Researcher: The target is a bacterial nucleotidyltransferase domain-containing protein: MKKDKEDIQIQLEPTMLQEIIKRIRDFCPEKIILFGSYGYGKPTIDSDIDLLIIKNNVESKRKESVKIRKELRGFKKPFDIIVTTTQEFEFYSNKWINSVFAEAKRKGIVVYERA

The starting nanobody, numbered sequentially along its chain: EVQLVESGGGLVQAGDSLRLSCTASGWTLVYILMAWFRQAPGKEREFVSVIKLILGTTDYADSVRGRFSISADSAKNTVYLQMNSLKPEDTAVYYCAVGRNRVDTDVRDPADYDHWGQGTQVTVSS

Backbone model:
């Protein structure tokens, strides 16, 4: 018998997103952009929560993304964490039209920005 | 589709307070801008206030700063505008709007809002 479990509408709770952002603030981001299916698509049960973390300075983007992902383990949700710099984001979002940076700029939802 | 219903408008005297409410149905997470605009007869629709739901940050037009306060109840998908020390120049139709907070969004520009309520009349007499 057919079972349409994937037809169930999936939505992030705003309060959960707020808590996620509070945890990421300890890493001193300048801006956080929600992209991918939760930002502008139709997420499924197995969809990652896609976050672009823009920082002024970072020694290793890869190590920083691992640290942030570890901080978020308690939410029991799959995350895709991309760390970049303000300079790279501004440059590549304008020059690299098919990039994740360009898509995040055009369609992503800014869920955090440093005042 | 998102639908917005405003309430709380009415006729009051200068110096009085009013509280407007706007409830969103069909709301989804991408609409984190919730704002109030107003339009007086013969004038352009103007920005009043905005709250960015997830961020919790707010902004106000200079003409209302210190007198009006925007807040939200995310669990009820409702935004409020507390209007204190009302003046006759606050007389207008007040509109609720929702929008997406993109990198290039101007939160004070009505063109950057996707859905609008029908409006509620606020009349402040001398």
């Amino acid at each position: 018998m057919k079972k349409d479990k994937e037809d169930i509408q999936i939505q992030l709770e705003p309060t959960m997103l707020q808590e996620i952002i509070k945890r990421i603030r300890d890493f001193c981001p300048e801006k956080i952009i929600l992209f991918g299916s939760y930002g502008y698509g139709k997420p499924t049960i197995d969809s990652d929560i896609d976050l672009l973390i823009i920082k002024n300075n970072v020694e290793s983007k890869r190590k920083e993304s691992v640290k942030i992902r570890k901080e978020l383990r308690g939410f029991k949700k799959p995350f895709d964490i991309i760390v970049t710099t303000t300079q790279e984001f501004e440059f590549y979002s304008n020059k690299w039209i098919n990039s994740v940076f360009a898509e995040a700029k055009r369609k992503g939802i800014v869920v955090y920005e440093r005042a | 589709e998102v639908q917005l219903v405003e309430s709380g408008g009415g006729l009051v005297q200068a110096g009085d307070s009013l509280r407007l409410s706007c409830t969103a149905s069909g709301w989804t997470l991408v609409y984190i801008l919730m704002a109030w605009f107003r339009q007086a007869p013969g004038k352009e629709r103007e920005f009043v206030s905005v709250i960015k739901l997830i961020l919790g940050t707010t902004d106000y037009a200079d003409s209302v700063r210190g007198r009006f306060s925007i807040s939200a109840d995310s669990a009820k998908n409702t935004v409020y505008l507390q209007m204190n020390s009302l003046k006759p120049e606050d007389t207008a139709v007040y509109y609720c709007a929702v929008g997406r907070n993109r990198v290039d969004t101007d939160v004070r520009d009505p063109a950057d809002y996707d859905h609008w309520g029908q409006g509620t009349q606020v009349t402040v007499s001398s």

Modeller: All structures and binding changes here are computed, not measured, and reflect how a structure prediction model rates each variant's interface.

Researcher: Is the binder's leucine 29 to isoleucine mutant, in CDR1, predicted to bind more strongly?

Modeller: Yes, it appears to, and it becomes the reference. Ile29 gives up the target's Leu12 but keeps Pro14 and Leu17, while the binder's Val30 and Arg102 gain target Gly39 and Lys107. The branched side chain may seat the loop better.

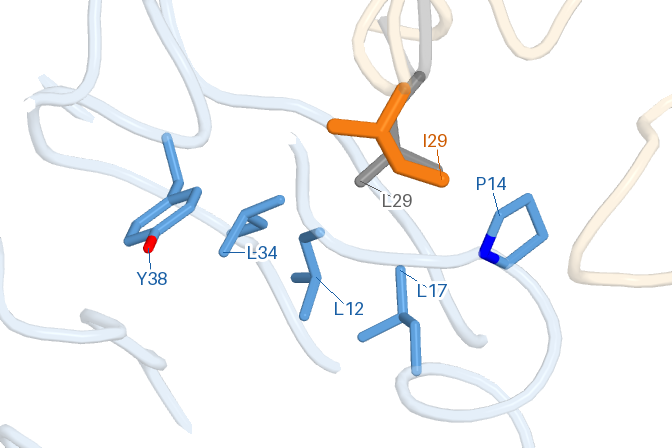
Leucine 29 to isoleucine near Leu12, Pro14 and Leu17, with the old side chain gray, the new orange and target residues blue. These views use one predicted model apiece and draw its polar contacts as dashes; the description keeps to bonds found in a majority of the models.

Researcher: Could valine 30 to isoleucine cost the binder some grip?

Modeller: No, the predicted grip stays as before, and so does the reference. Ile30 adds target Gly41 to Gly39 and Ile109, but the binder's Arg102 leaves Lys107.

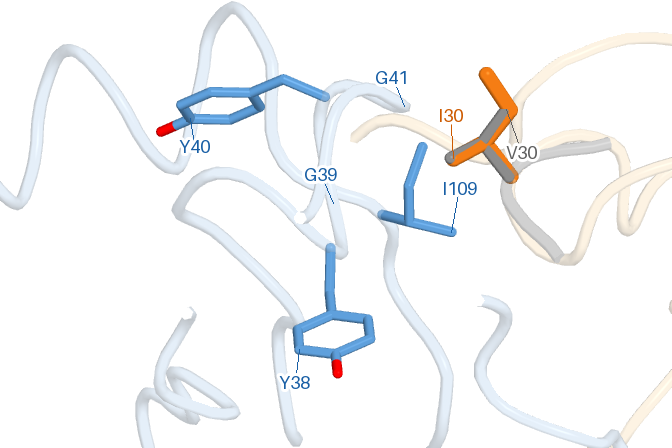
Valine 30 to isoleucine near target Gly39, Gly41 and Ile109.

Researcher: Would threonine 28 to aspartate, with isoleucine 54 to leucine in CDR2, make the binder better?

Modeller: Probably not; the prediction looks worse. Either residue at 28 only grazes target Gln11. Leu54 gains target Val111 but loses Pro14 and its backbone hydrogen bond to Gln18. That may matter, though neither swap is isolated.

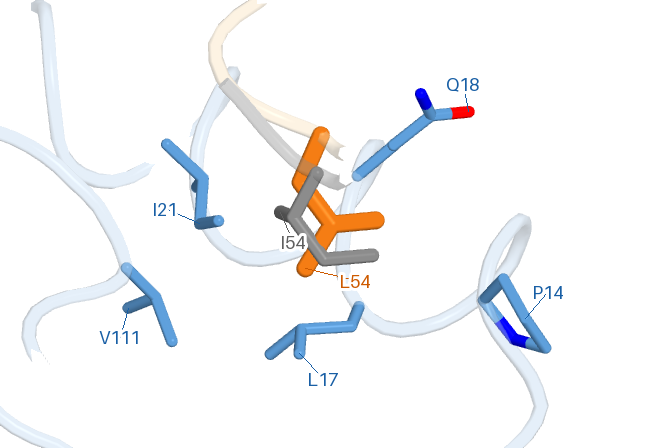
Isoleucine 54 to leucine near target Pro14, Gln18 and Val111.

Researcher: Is leucine 55 to isoleucine something I'd regret ordering?

Modeller: Not really; predicted binding is unchanged, so Leu55 stays. Both isomers lie against the target's Val111, Tyr112 and Glu113.

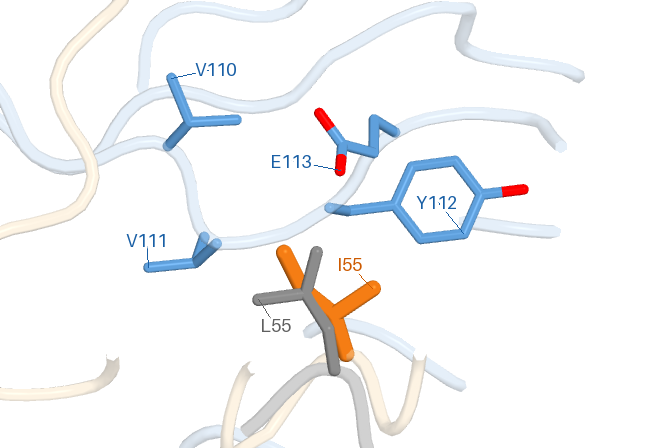
Leucine 55 to isoleucine near target Val111, Tyr112 and Glu113.

Researcher: Is valine 103 to isoleucine, in CDR3, predicted to bind more strongly?

Modeller: No, it appears comparable, and Val103 stays. The longer side chain keeps target Phe89 and Lys105 and reaches Ile33, to no evident benefit.

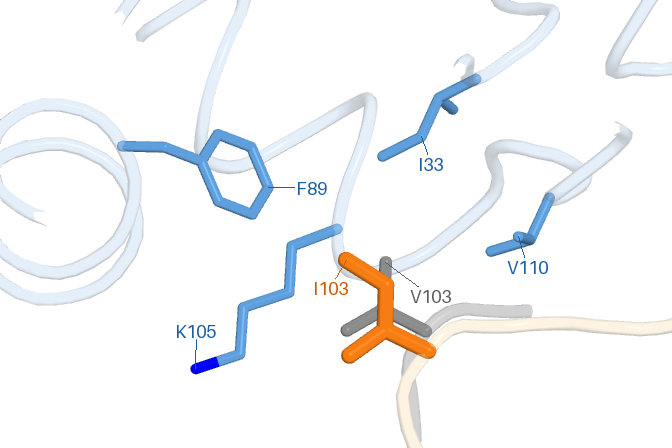
Valine 103 to isoleucine near target Ile33, Phe89 and Lys105.

Researcher: Could leucine 55 to methionine with aspartate 104 to proline weaken the hold?

Modeller: Yes, the modelled hold loosens sharply. Met55 keeps leucine's partners, but Pro104 cannot form aspartate's salt bridge with target Lys105. The binder's Arg102 also loses Arg106 and Lys107, and Val103 loses Phe89. I suspect proline disturbs CDR3, though the swaps come together.

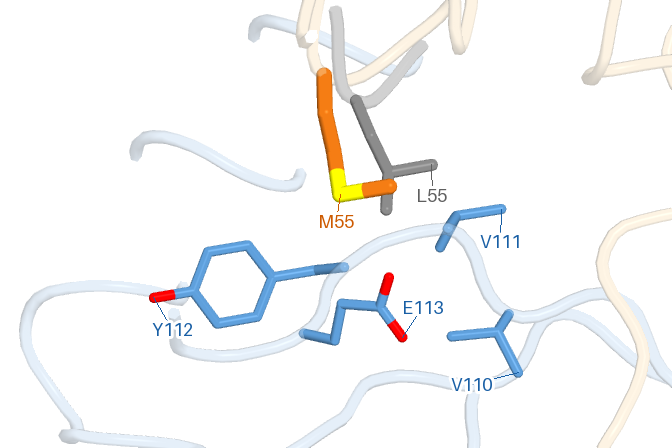
Leucine 55 to methionine near target Val111, Tyr112 and Glu113.

Researcher: Would arginine 102 to leucine improve the binder?

Modeller: Probably not; it is predicted to be far worse. Leucine still touches target Lys107, but its side chain cannot donate arginine's hydrogen bond to the Arg106 backbone. That bond seems an important anchor.

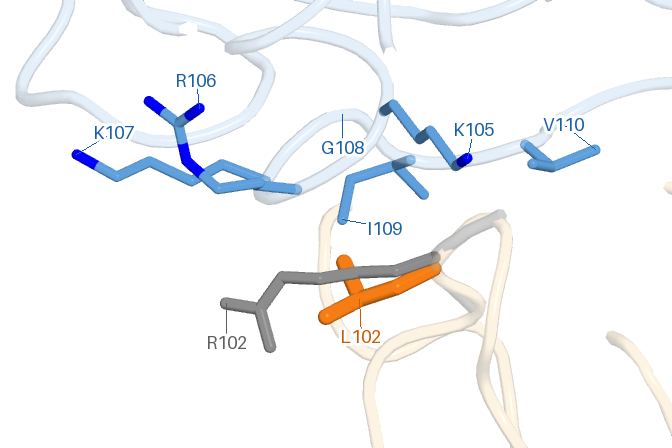
Arginine 102 to leucine near target Arg106 and Lys107.

Researcher: Would I regret ordering valine 30 to leucine with isoleucine 54 to leucine?

Modeller: Probably; computed binding gets worse. Leu30 keeps target Gly39 but loses Ile109, while Leu54 again trades Pro14 and the Gln18 hydrogen bond for Val111. Either swap could be responsible.

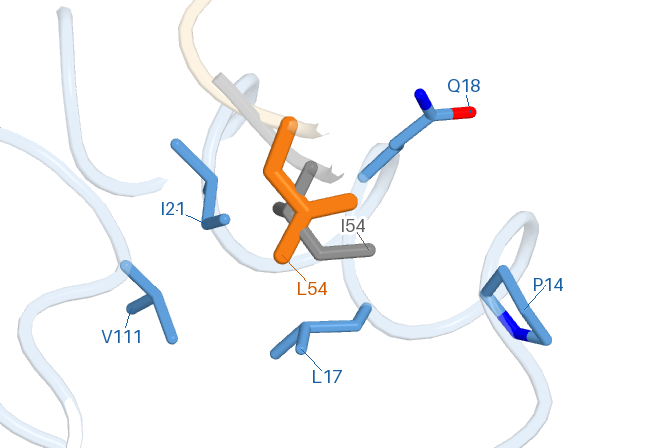
Isoleucine 54 to leucine beside target Pro14, Leu17 and Gln18.

Researcher: Is isoleucine 29 to serine predicted to strengthen binding?

Modeller: No, it appears to bind far more weakly. Serine hydrogen-bonds to the target's Leu12 backbone but abandons Pro14 and Leu17. The binder's Val30 also loses Gly39, and Ile54 its bond to Gln18. A small polar group apparently cannot replace the hydrophobic packing.

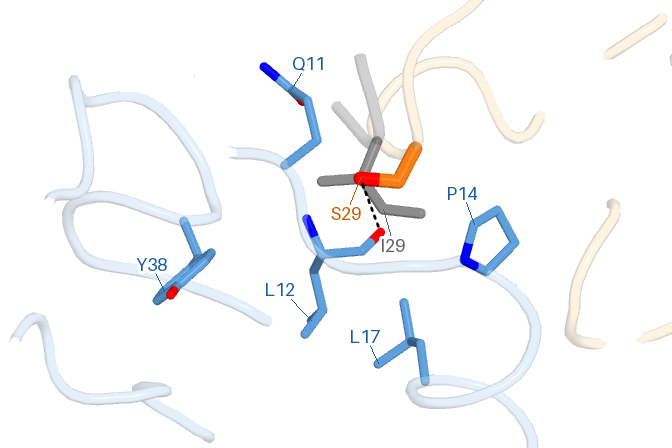
Isoleucine 29 to serine near target Leu12, Pro14 and Leu17.

Researcher: Could glycine 26 to tyrosine with isoleucine 54 to leucine cost some grip?

Modeller: Yes, the predicted grip loosens. Neither residue at 26 engages the target steadily. Leu54 keeps target Pro14 this time, but loses Leu17 and the Gln18 hydrogen bond. It is the likelier cause, although replacing glycine could also strain CDR1.

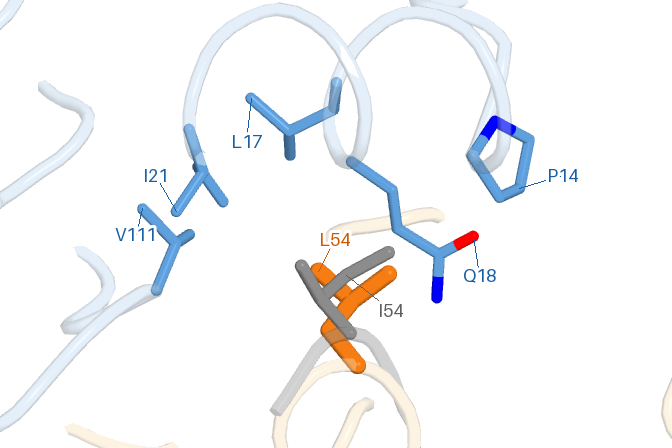
Isoleucine 54 to leucine near target Pro14, Leu17 and Gln18.

Researcher: Would lysine 52 to glutamine with leucine 55 to glutamine make the binder better?

Modeller: Probably, yes; predicted binding improves, and this becomes the reference. Position 52 trades its salt bridge with target Glu113 for a hydrogen bond to the Val111 backbone. Gln55 keeps Tyr112, leaves Val111 and bonds to the Glu113 backbone. The binder's Leu53 takes over the Gln18 bond from Ile54, which gains Val111, while Val103 loses Phe89. Amides plausibly suit this strand's exposed backbone, but the credit belongs to the pair.

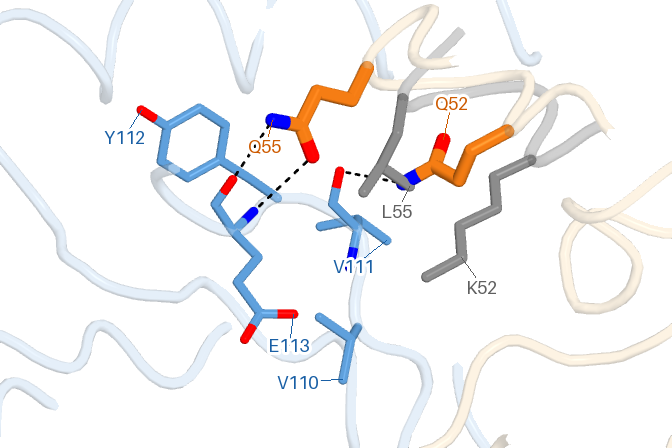
Lysine 52 and leucine 55 to glutamine near target Val111, Tyr112 and Glu113.

Researcher: Is isoleucine 54 to tyrosine an order I'd regret?

Modeller: Probably; modelled binding gets much worse. Tyrosine touches the same target residues, Pro14, Leu17, Gln18, Ile21 and Val111, but the binder's Ile29 loses Pro14. The contacts explain little; perhaps the ring fits poorly and displaces CDR1.

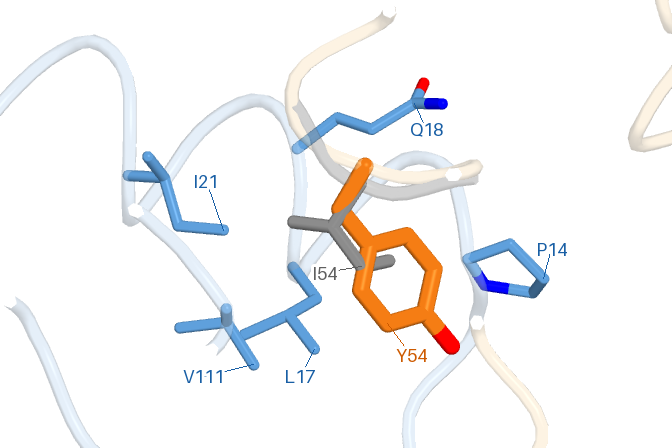
Isoleucine 54 to tyrosine near target Pro14, Leu17, Ile21 and Val111.

Researcher: Is the glutamine 52 to tyrosine mutant predicted to bind more strongly?

Modeller: No, it appears weaker. Tyr52 finds no stable partner, so the bond to the target's Val111 backbone disappears. The binder's Ile54 loses Val111 too, though Val103 regains Phe89. Glutamine's bond may help position CDR2.

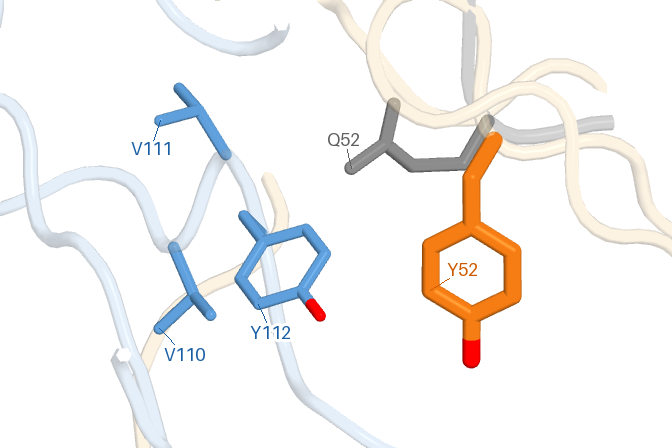
Glutamine 52 to tyrosine near target Val111.

Researcher: Could isoleucine 32 to methionine with isoleucine 54 to leucine loosen the grip?

Modeller: Yes, greatly, in the prediction. Met32 keeps target Ile109 but loses Val111, and Leu54 loses Pro14 and Ile21. The binder's Trp27 and Ile29 also leave Pro14, and Val30 leaves Ile109. Together the swaps seem to unsettle the hydrophobic center of the interface.

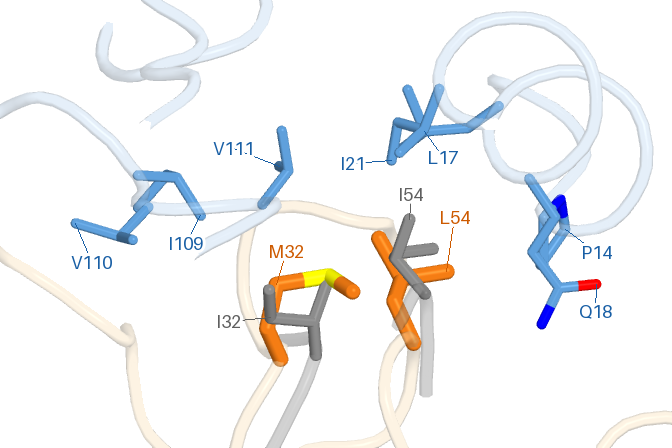
Isoleucine 32 to methionine and isoleucine 54 to leucine near target Pro14, Ile21, Ile109 and Val111.

Researcher: Would threonine 28 to valine make a better binder?

Modeller: Probably not; the prediction looks unchanged, so Thr28 stays. Threonine has no lasting contact here and valine merely brushes target Gln11, suggesting a peripheral position.

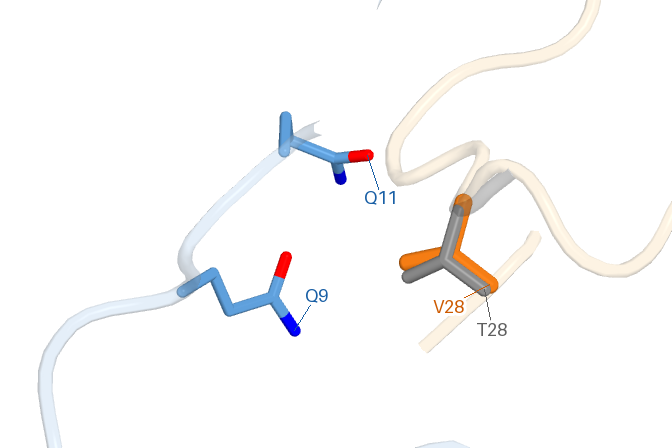
Threonine 28 to valine near target Gln9 and Gln11.

Researcher: Would I regret leucine 53 to glycine with valine 103 to threonine?

Modeller: Probably; predicted binding gets worse. Gly53 keeps the backbone bond to target Gln18 and Thr103 still meets Lys105, but the binder's Ile54 loses Val111. Glycine's flexibility or threonine's polarity might be responsible; the contacts don't settle it.

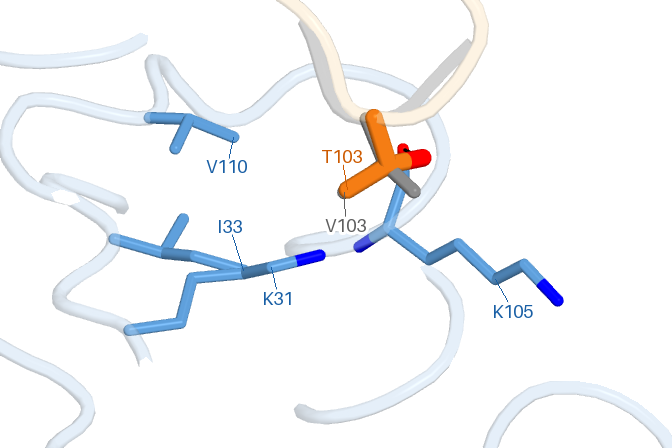
Valine 103 to threonine near target Ile33 and Lys105.

Researcher: Is isoleucine 29 to tryptophan with isoleucine 54 to leucine predicted to bind more strongly?

Modeller: No, it appears weaker. Trp29 keeps target Leu12, reaches Gln11, Tyr38, Gly41 and Pro43, and bonds to the Tyr38 backbone, but leaves Pro14 and Leu17. Leu54 also loses Pro14. The binder's Ile32 loses Val111, while Val103 regains Phe89. The wider reach apparently doesn't offset the pair's losses.

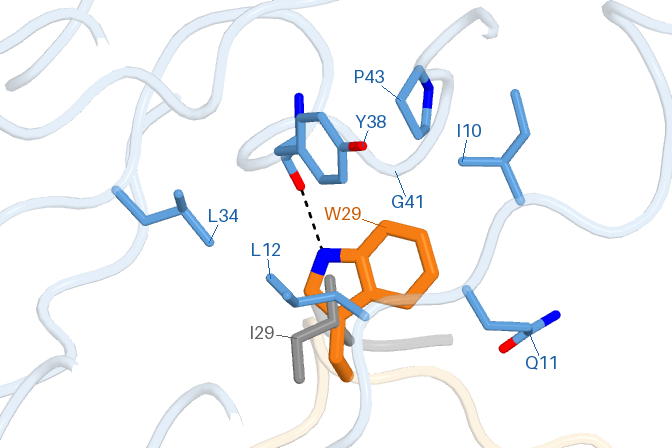
Isoleucine 29 to tryptophan near target Gln11, Leu12, Tyr38 and Pro43.

Researcher: Could isoleucine 29 to leucine with glutamine 55 to phenylalanine cost some grip?

Modeller: Yes, the computed grip loosens a great deal. Leu29 touches target Leu12, Pro14 and Leu17, as Ile29 does in this reference, while Phe55 keeps Tyr112 but cannot bond to the Glu113 backbone. The binder's Ile54 loses Val111, and Val103 regains Phe89. Both swaps may contribute, since leucine at 29 already trails isoleucine in the first comparison.

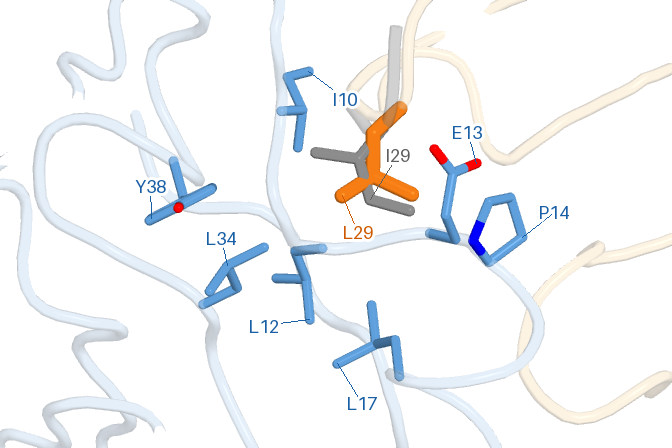
Isoleucine 29 to leucine near target Leu12, Pro14 and Leu17.

Researcher: Which design is best overall?

Modeller: The one carrying leucine 29 to isoleucine, lysine 52 to glutamine and leucine 55 to glutamine. Its modelled interface is confident, and it is predicted to bind far better than the start: EVQLVESGGGLVQAGDSLRLSCTASGWTIVYILMAWFRQAPGKEREFVSVIQLIQGTTDYADSVRGRFSISADSAKNTVYLQMNSLKPEDTAVYYCAVGRNRVDTDVRDPADYDHWGQGTQVTVSS

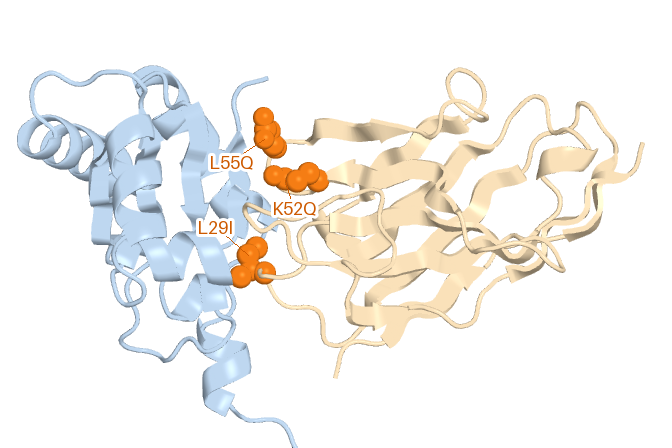
The final complex, with the target pale blue, the binder pale orange and side chains that differ from the start as orange spheres.

Researcher: What does this target want from a binder?

Modeller: The predictions favor branched hydrophobic side chains over the target's Pro14, Leu17, Ile21, Ile109 and Val111: isoleucine at binder positions 29, 32 and 54, and valine or isoleucine at 30. They also favor hydrogen bonds to the target's backbone, from the binder's Gln52 and Gln55 to Val111 and Glu113, Arg102 to Arg106, and the unvaried Asn101 to Val110. Binder positions 28 and 103 accept valine and isoleucine respectively, without gain.

They argue against serine at 29, tyrosine at 52 or 54, and leucine at 102. Leucine at 54 fares worse in every pairing, though it never appears alone, and proline at 104 and phenylalanine at 55 are likewise suspect only from paired swaps. Preserving the central packing and backbone bonds looks more useful than reaching additional target residues.